Interviewer: Which surface does this binder cover?

Designer: A mostly helical face of a bacterial MarR family transcriptional regulator, where aromatic and aliphatic side chains lie among charged ones. All structures and outcomes here are computed predictions, untested by experiment.

Interviewer: The target sequence is: MLQYDFQNSVGYWIHMTARMYDRVMHQELLPEGITHRQCQVLAWLAHEGELSQVDLADRMNIEPPTLVRILDRMERDGLIERQGCPGDRRRKIIRPLPAAQPVWRKLVECFRRVRERATRNLTAEQRRTLQELLQLVQANLSEDEGSKVPDAAARRPRVSEAALPPSPAPLAAVGPAVAAKDS

The starting minibinder, 66 residues long, is: MLTDEERIEELHREARDYARRNESKPGGRDIRRALGNIVIFAPAGDPDDARHDLRRAIRLFDERQR

Co-folded model of the target and the binder:
Amino acid sequence: MLQYDFQNSVGYWIHMTARMYDRVMHQELLPEGITHRQCQVLAWLAHEGELSQVDLADRMNIEPPTLVRILDRMERDGLIERQGCPGDRRRKIIRPLPAAQPVWRKLVECFRRVRERATRNLTAEQRRTLQELLQLVQANLSEDEGSKVPDAAARRPRVSEAALPPSPAPLAAVGPAVAAKDS
Amino acid sequence: MLTDEERIEELHREARDYARRNESKPGGRDIRRALGNIVIFAPAGDPDDARHDLRRAIRLFDERQR
Repeated sequence: MLQYDFQNSVGYWIHMTARMYDRVMHQELLPEGITHRQCQVLAWLAHEGELSQVDLADRMNIEPPTLVRILDRMERDGLIERQGCPGDRRRKIIRPLPAAQPVWRKLVECFRRVRERATRNLTAEQRRTLQELLQLVQANLSEDEGSKVPDAAARRPRVSEAALPPSPAPLAAVGPAVAAKDS
Repeated sequence: MLTDEERIEELHREARDYARRNESKPGGRDIRRALGNIVIFAPAGDPDDARHDLRRAIRLFDERQR
């Protein structure tokens, strides 16, 4: 009937692990009053400096209306500003404000705690192997051009991919500089 | 003499430059997201691990372009 071999599905385990990771991350972020999506906004701005709303939505792989709601809250909280582009009134540029720095520092510590919890029973070799295998899986999923399969030939549940929230944090989800006691 | 912060800034620059050079290729949006996600979360980990992950992602992408 509606059967699916979960035990032999890498995709199932990836999805379930990401959902559990997000749940724990959400719990760690509650005292800071910041959602995981807001963390991703700050992270992309830290990476790129400033971004248009369209580019930021693309980076985060989320729908533009979803991003707008996230940005509304962050602007109200004084973490970002939105500025109209002089050459294009439909384009807004998103920048982090100084108040975001101490928040980001606390978020990095939250990321570190979740990562340590998630990997605490893995050896360094097991952690490295897991990361490498997941990178390979991601690379395979990125390859559209050379062997694209028509939808009729692909009987895989598209629901699982289409229903995924566009925020799988990396398994070792970590932020800048704080508690980098790695050396 | 690079601090961890300087090492991370170099990784950000490398990821941005590579993504920009490849943005119009098949998979260019995907590699931009993958590299960004690697370097964004590098500060809470080991910068050498992030560098390894970044180089591996780039190598895998280059191999697919052939």

Each trial makes substitutions in the template, the best binder so far. The first is R33→N/P47→W. What do those residues touch, and what happens?

Designer: R33, in binder helix 2, forms a salt bridge with target D58, while P47, in helix 3, has no lasting contact. Predicted binding is reduced. N33 reaches the target's W44 and R59 backbone, but the pose shifts and the bridge goes. Either substitution could be responsible.

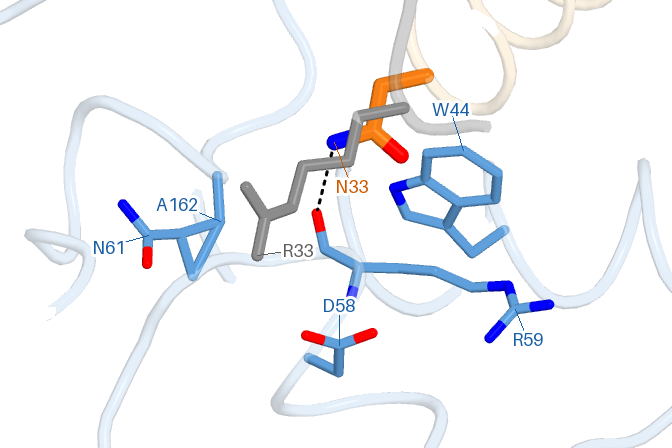
R33→N near target W44, D58 and R59, with the old side chain gray, the new one orange and target residues blue. Here and below, any dashes link polar atoms that lie close in one sampled model; the text follows the consensus of the predictions, so the two can differ.

Interviewer: What about H12→Q/A15→S, in helix 1?

Designer: H12 rests against target H47 and hydrogen-bonds to it, and A15 grazes the same residue. The design ranks worse. It cannot be placed reliably on the target, so blaming the lost histidine contact is only a guess.

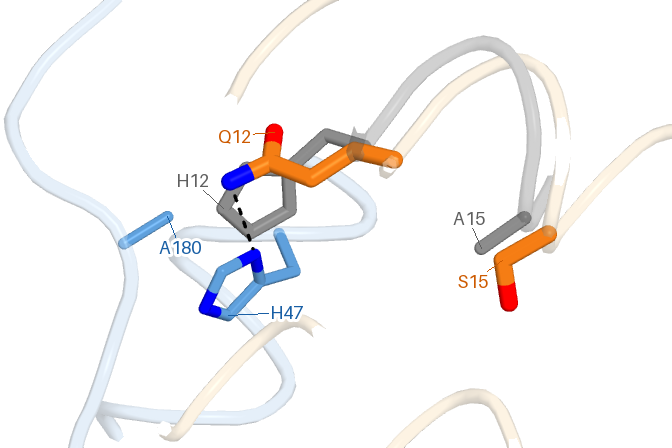
H12→Q/A15→S near target H47.

Interviewer: And A44→D/D53→S?

Designer: The backbone of A44, in helix 2, bonds to target R112 and R115, and D53, in helix 3, to target Q131 and Q135. Predicted binding is essentially unchanged. D44 gains a salt bridge to R112 and S53 keeps both hydrogen bonds, but losses elsewhere may cancel the gain.

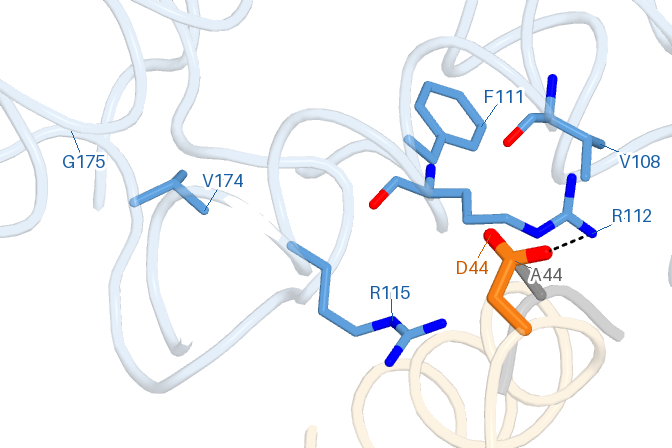
A44→D near target R112 and R115.

Interviewer: How does R16→H/P26→N fare?

Designer: R16, in helix 1, lies against target H47 and bonds to its backbone, while loop residue P26 brushes target E145. This variant ranks far worse, with no dependable pose to inspect. Histidine may lack arginine's reach, or the loop may need proline's rigidity.

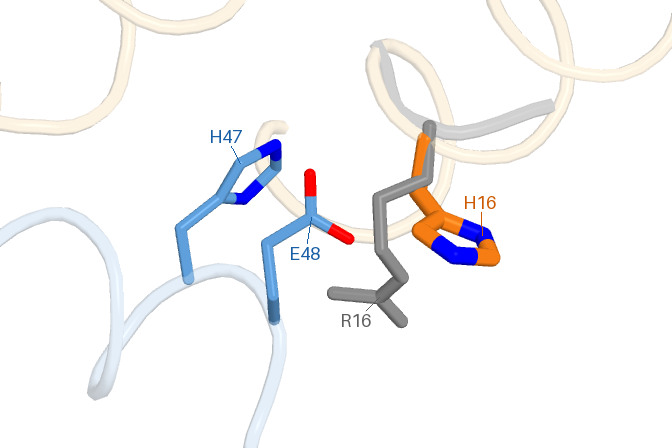
R16→H near target H47 and E48.

Interviewer: What comes of N37→L/R56→Y?

Designer: N37, in helix 2, hardly reaches target W44, and R56, in helix 3, lies along target E132 and Q135. Predicted affinity increases, and this becomes the template. L37 now packs against W44, and Y56 keeps the arginine's partners. Leucine plausibly suits the nonpolar tryptophan ring better than an amide does, though the credit belongs to the pair.

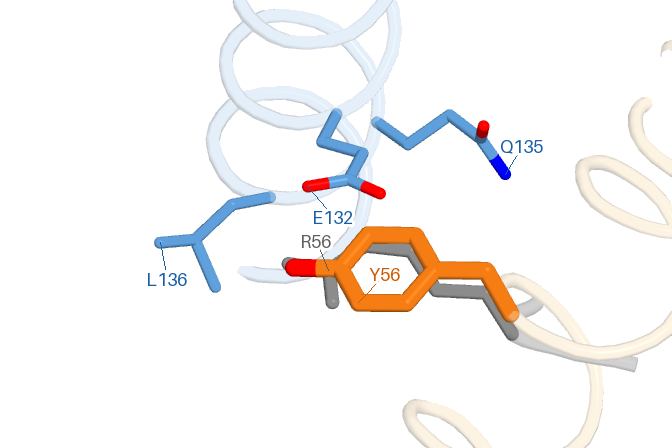
R56→Y near target E132, Q135 and L136.

Interviewer: Then D30→H/Y56→F?

Designer: D30, in helix 2, hydrogen-bonds to the target's S142 and E143 backbone, and Y56 covers target E132 and Q135. The result ranks about the same, so the template stays. F56 adds contact with target L136, while H30 touches target Q138 and S142 without those bonds. A nonpolar gain may offset a polar loss.

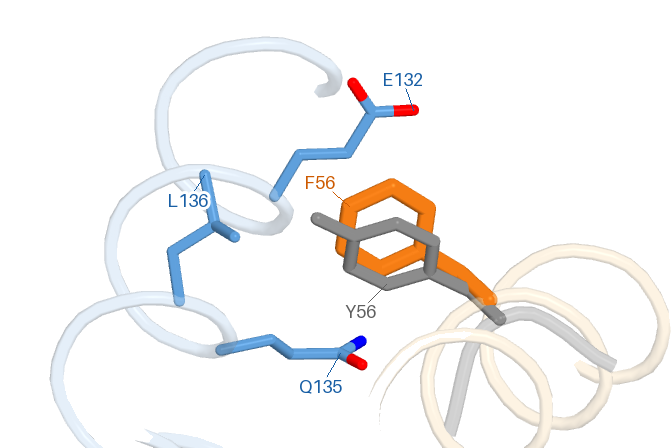
Y56→F near target E132, Q135 and L136.

Interviewer: What does R29→H/R64→F do?

Designer: Both arginines form salt bridges, R29 from helix 2 to target D58 and R64 from helix 3 to target D144. The variant is predicted to bind more weakly. H29 hydrogen-bonds to D58 and F64 rests on target A139 and N140, which probably cannot make up for the lost charge pairing.

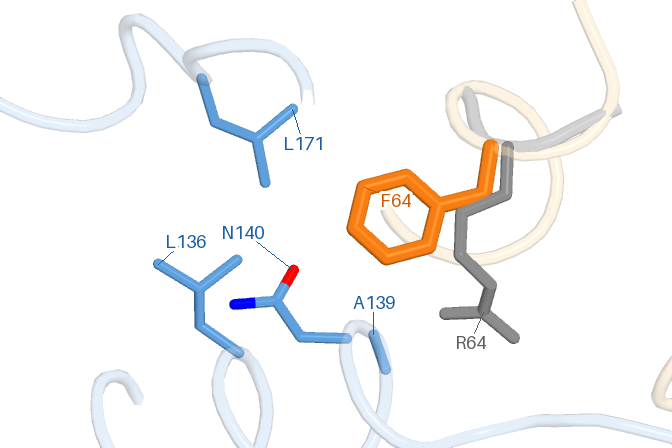
R64→F near target A139 and N140, with the old binder laid onto the new pose.

Interviewer: And R33→Q/L37→Q?

Designer: R33 pairs with target D58, and L37 sits on target W44. Predicted binding is about unchanged, and neither substitution is kept. Q33 settles against the target's W44 and R59 and bonds to the R59 backbone, while Q37 only skims W44. One position may gain what the other gives up.

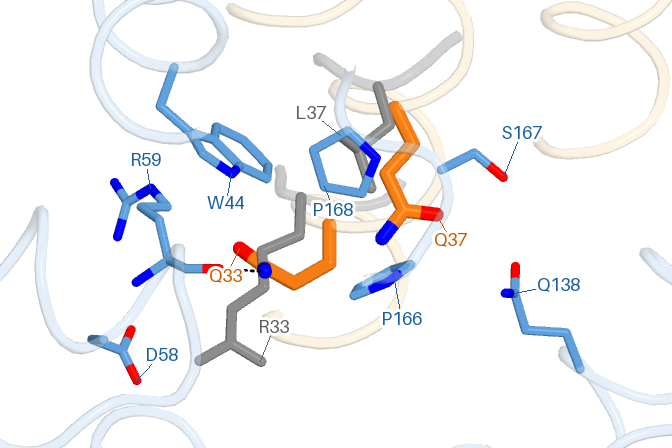
R33→Q/L37→Q near target W44, D58 and R59.

Interviewer: How about R29→Y/L37→I?

Designer: In the template, R29 bridges to target D58 and L37 contacts target W44. Predicted affinity decreases. Y29 meets target P157 instead, and I37 nearly loses W44. The missing charge could matter, as could isoleucine's shape, which branches closer to the backbone than leucine's.

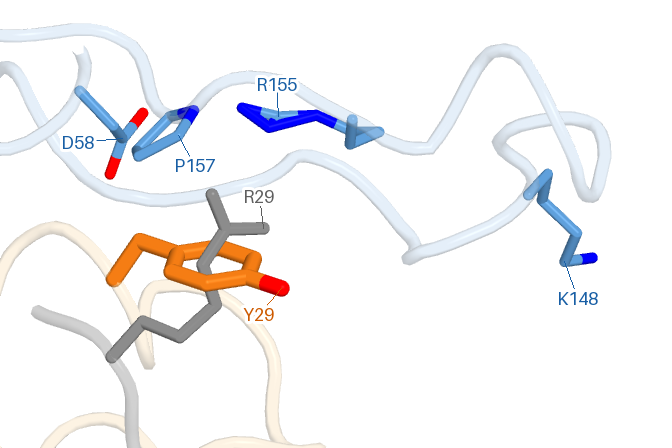
R29→Y near target D58 and P157.

Interviewer: What happens with R32→E alone?

Designer: R32, in helix 2, forms a salt bridge with target E48 but sits beside the like-charged target R59. With the charge reversed, predicted binding is reduced. E32 pairs with target R59 and R155, yet lies close to target E48 and D58. Repulsion from those acids seems to outweigh the new bridges.

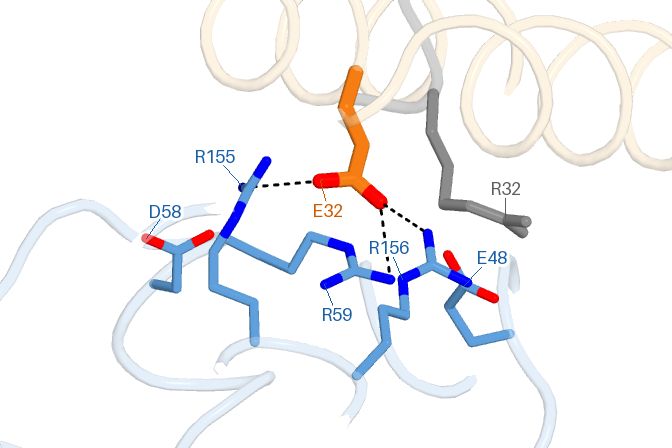
R32→E near target E48, D58, R59 and R155.

Interviewer: And V39→A/Y56→F?

Designer: V39, in helix 2, has no persistent contact, and Y56 lies on target E132 and Q135. This design is predicted to bind more tightly and becomes the template. A39 lightly touches target H47, F56 adds target L136, and binder I40 reaches target W104 as the pose shifts. Dropping the hydroxyl may suit L136, and the smaller alanine may let the helix settle. Y56→F brings no net gain alongside D30→H, however, and neither substitution is tested alone.

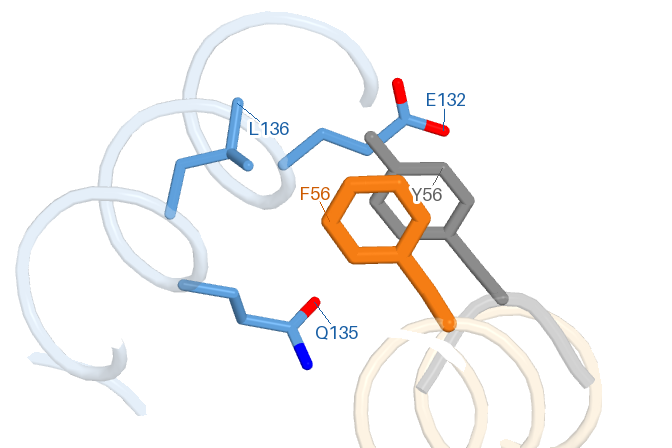
Y56→F beside target E132, Q135 and L136.

Interviewer: What about R16→K/R64→K?

Designer: R16 contacts target H47 and E48, while R64 touches target A139 and bridges to target E143. The ranking hardly moves, and the template stays. K16 keeps the same contacts, and K64 bridges to target D144 instead. A long, positive side chain appears sufficient at both positions.

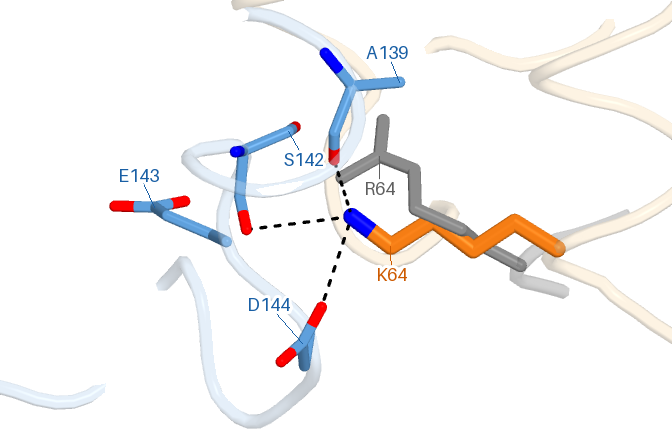
R64→K near target A139, S142, E143 and D144.

Interviewer: How does G27→I/A44→Y turn out?

Designer: Loop residue G27 just brushes target S142, and A44 nestles against target F111 and R112. Predicted affinity decreases sharply. I27 presses on target S142 and E143, Y44 meets target V108 instead, and the pose shifts. Either bulky residue may fit poorly, and the loop may also need glycine's flexibility.

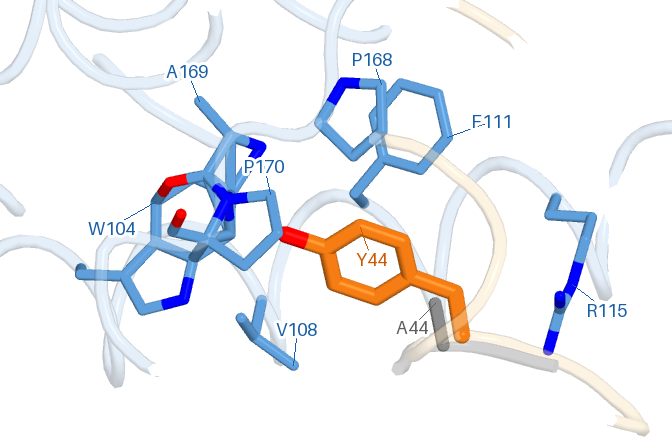
A44→Y near target W104, V108 and F111.

Interviewer: And R33→Q by itself?

Designer: Here R33 touches target W44 and N61 and bonds to the backbone of target D58 and R59, with no salt bridge. Predicted binding is improved, and the substitution is carried forward. Q33 keeps W44 and the R59 bond and also packs against R59, while binder G27 and D30 gain bonds to the target's E143 backbone. A neutral amide probably sits more comfortably beside R59 than another positive charge. That hints that L37→Q masks a gain in the earlier pairing, although the templates differ.

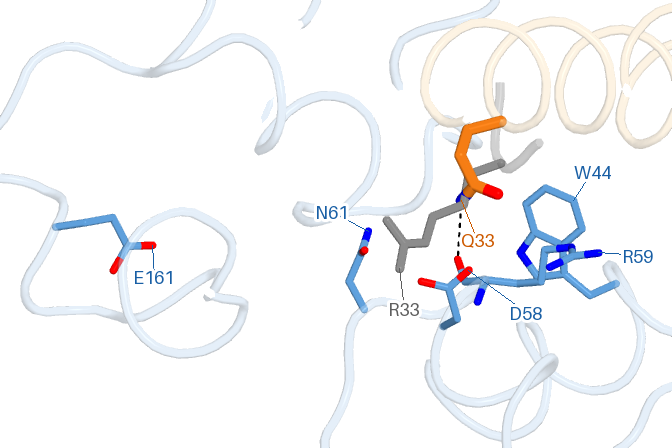
R33→Q near target W44, D58, R59 and N61.

Interviewer: What does Q33→F/D49→T give?

Designer: Q33 holds target W44 and R59, and D49, in helix 3, forms a salt bridge with target R128. The design is predicted to bind much more weakly. F33 retains only W44, and T49 merely grazes target R115. Losing the backbone bond, the bridge or both is the likely cost.

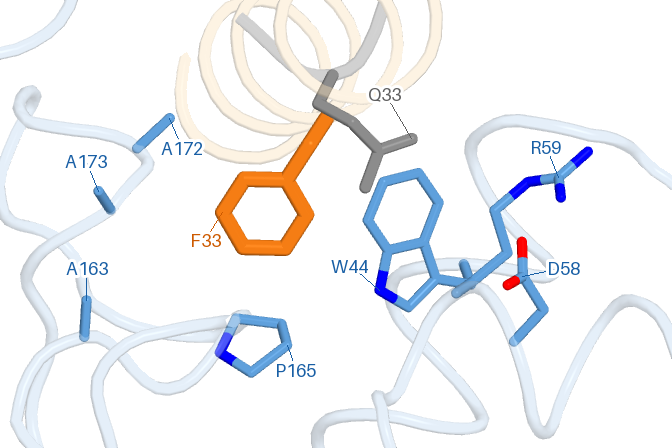
Q33→F near target W44, D58 and R59.

Interviewer: Then R32→Q/F41→M?

Designer: R32 now bridges to target D58, beside target R59, and F41, in helix 2, leans on target F111. The pair ranks worse. Q32 hydrogen-bonds to R59 but gives up the bridge, and M41 leaves F111 for target A172. Either the charge pair or the contact between aromatic rings may be what is missed.

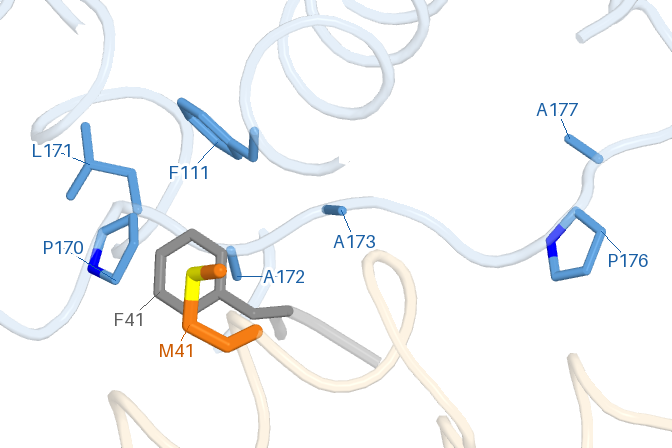
F41→M near target F111 and A172.

Interviewer: And I40→N?

Designer: I40, in helix 2, sits among target A43, W44, H47 and W104. Predicted binding is greatly reduced. N40 touches only A43, presumably because a small polar amide cannot fill this largely aromatic pocket.

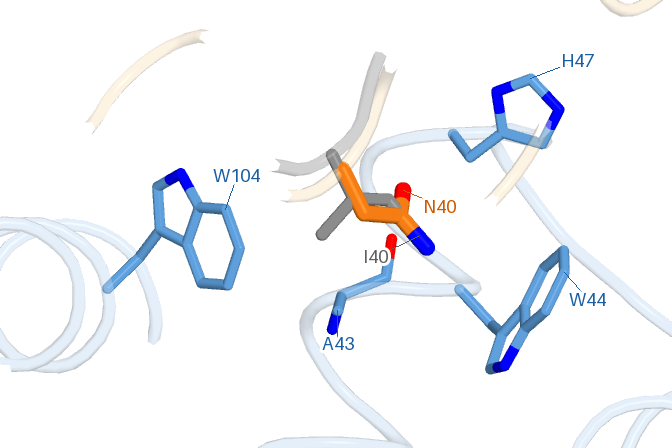
I40→N near target A43, W44, H47 and W104.

Interviewer: Which design is best overall?

Designer: The one carrying R33→Q/N37→L/V39→A/R56→F, which ranks far better than the start and has a confidently predicted interface. Its sequence is: MLTDEERIEELHREARDYARRNESKPGGRDIRQALGLIAIFAPAGDPDDARHDLRFAIRLFDERQR

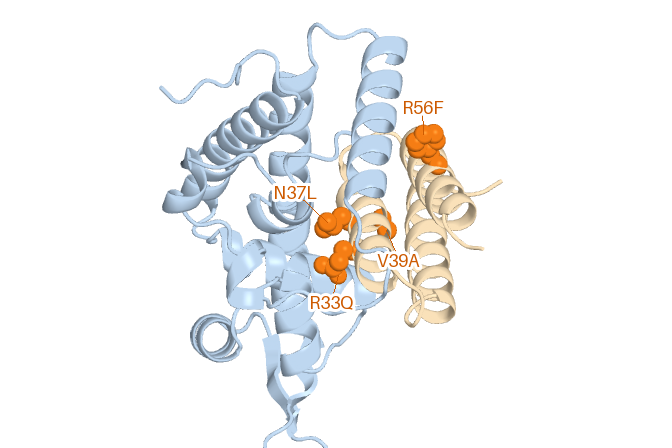
The final complex, with the target pale blue, the binder pale orange and side chains that differ from the start as orange spheres.

Interviewer: So what does this target want from a binder?

Designer: The predictions favor a nonpolar center on binder helix 2, with I40 in the pocket by target W44 and W104, L37 on W44, and F41 and a small A44 against target F111. From helix 3, F56 and L60 cover the target around Q135 and L136. From helix 1, H12 and a long, positive residue at 16 hold target H47.

Around that center, they favor glutamine at binder position 33 to bond with the target's R59 backbone, positive residues at 29 and 32 facing target D58, and another at 64 facing target E143 or D144. Binder D49 pairs with target R128.

The clearest things to avoid, each tested alone, are a small polar residue at binder position 40 and a negative charge at 32. Paired trials also argue, less certainly, against bulk at 27 and 44 and against trading salt bridges or backbone hydrogen bonds for aromatic rings.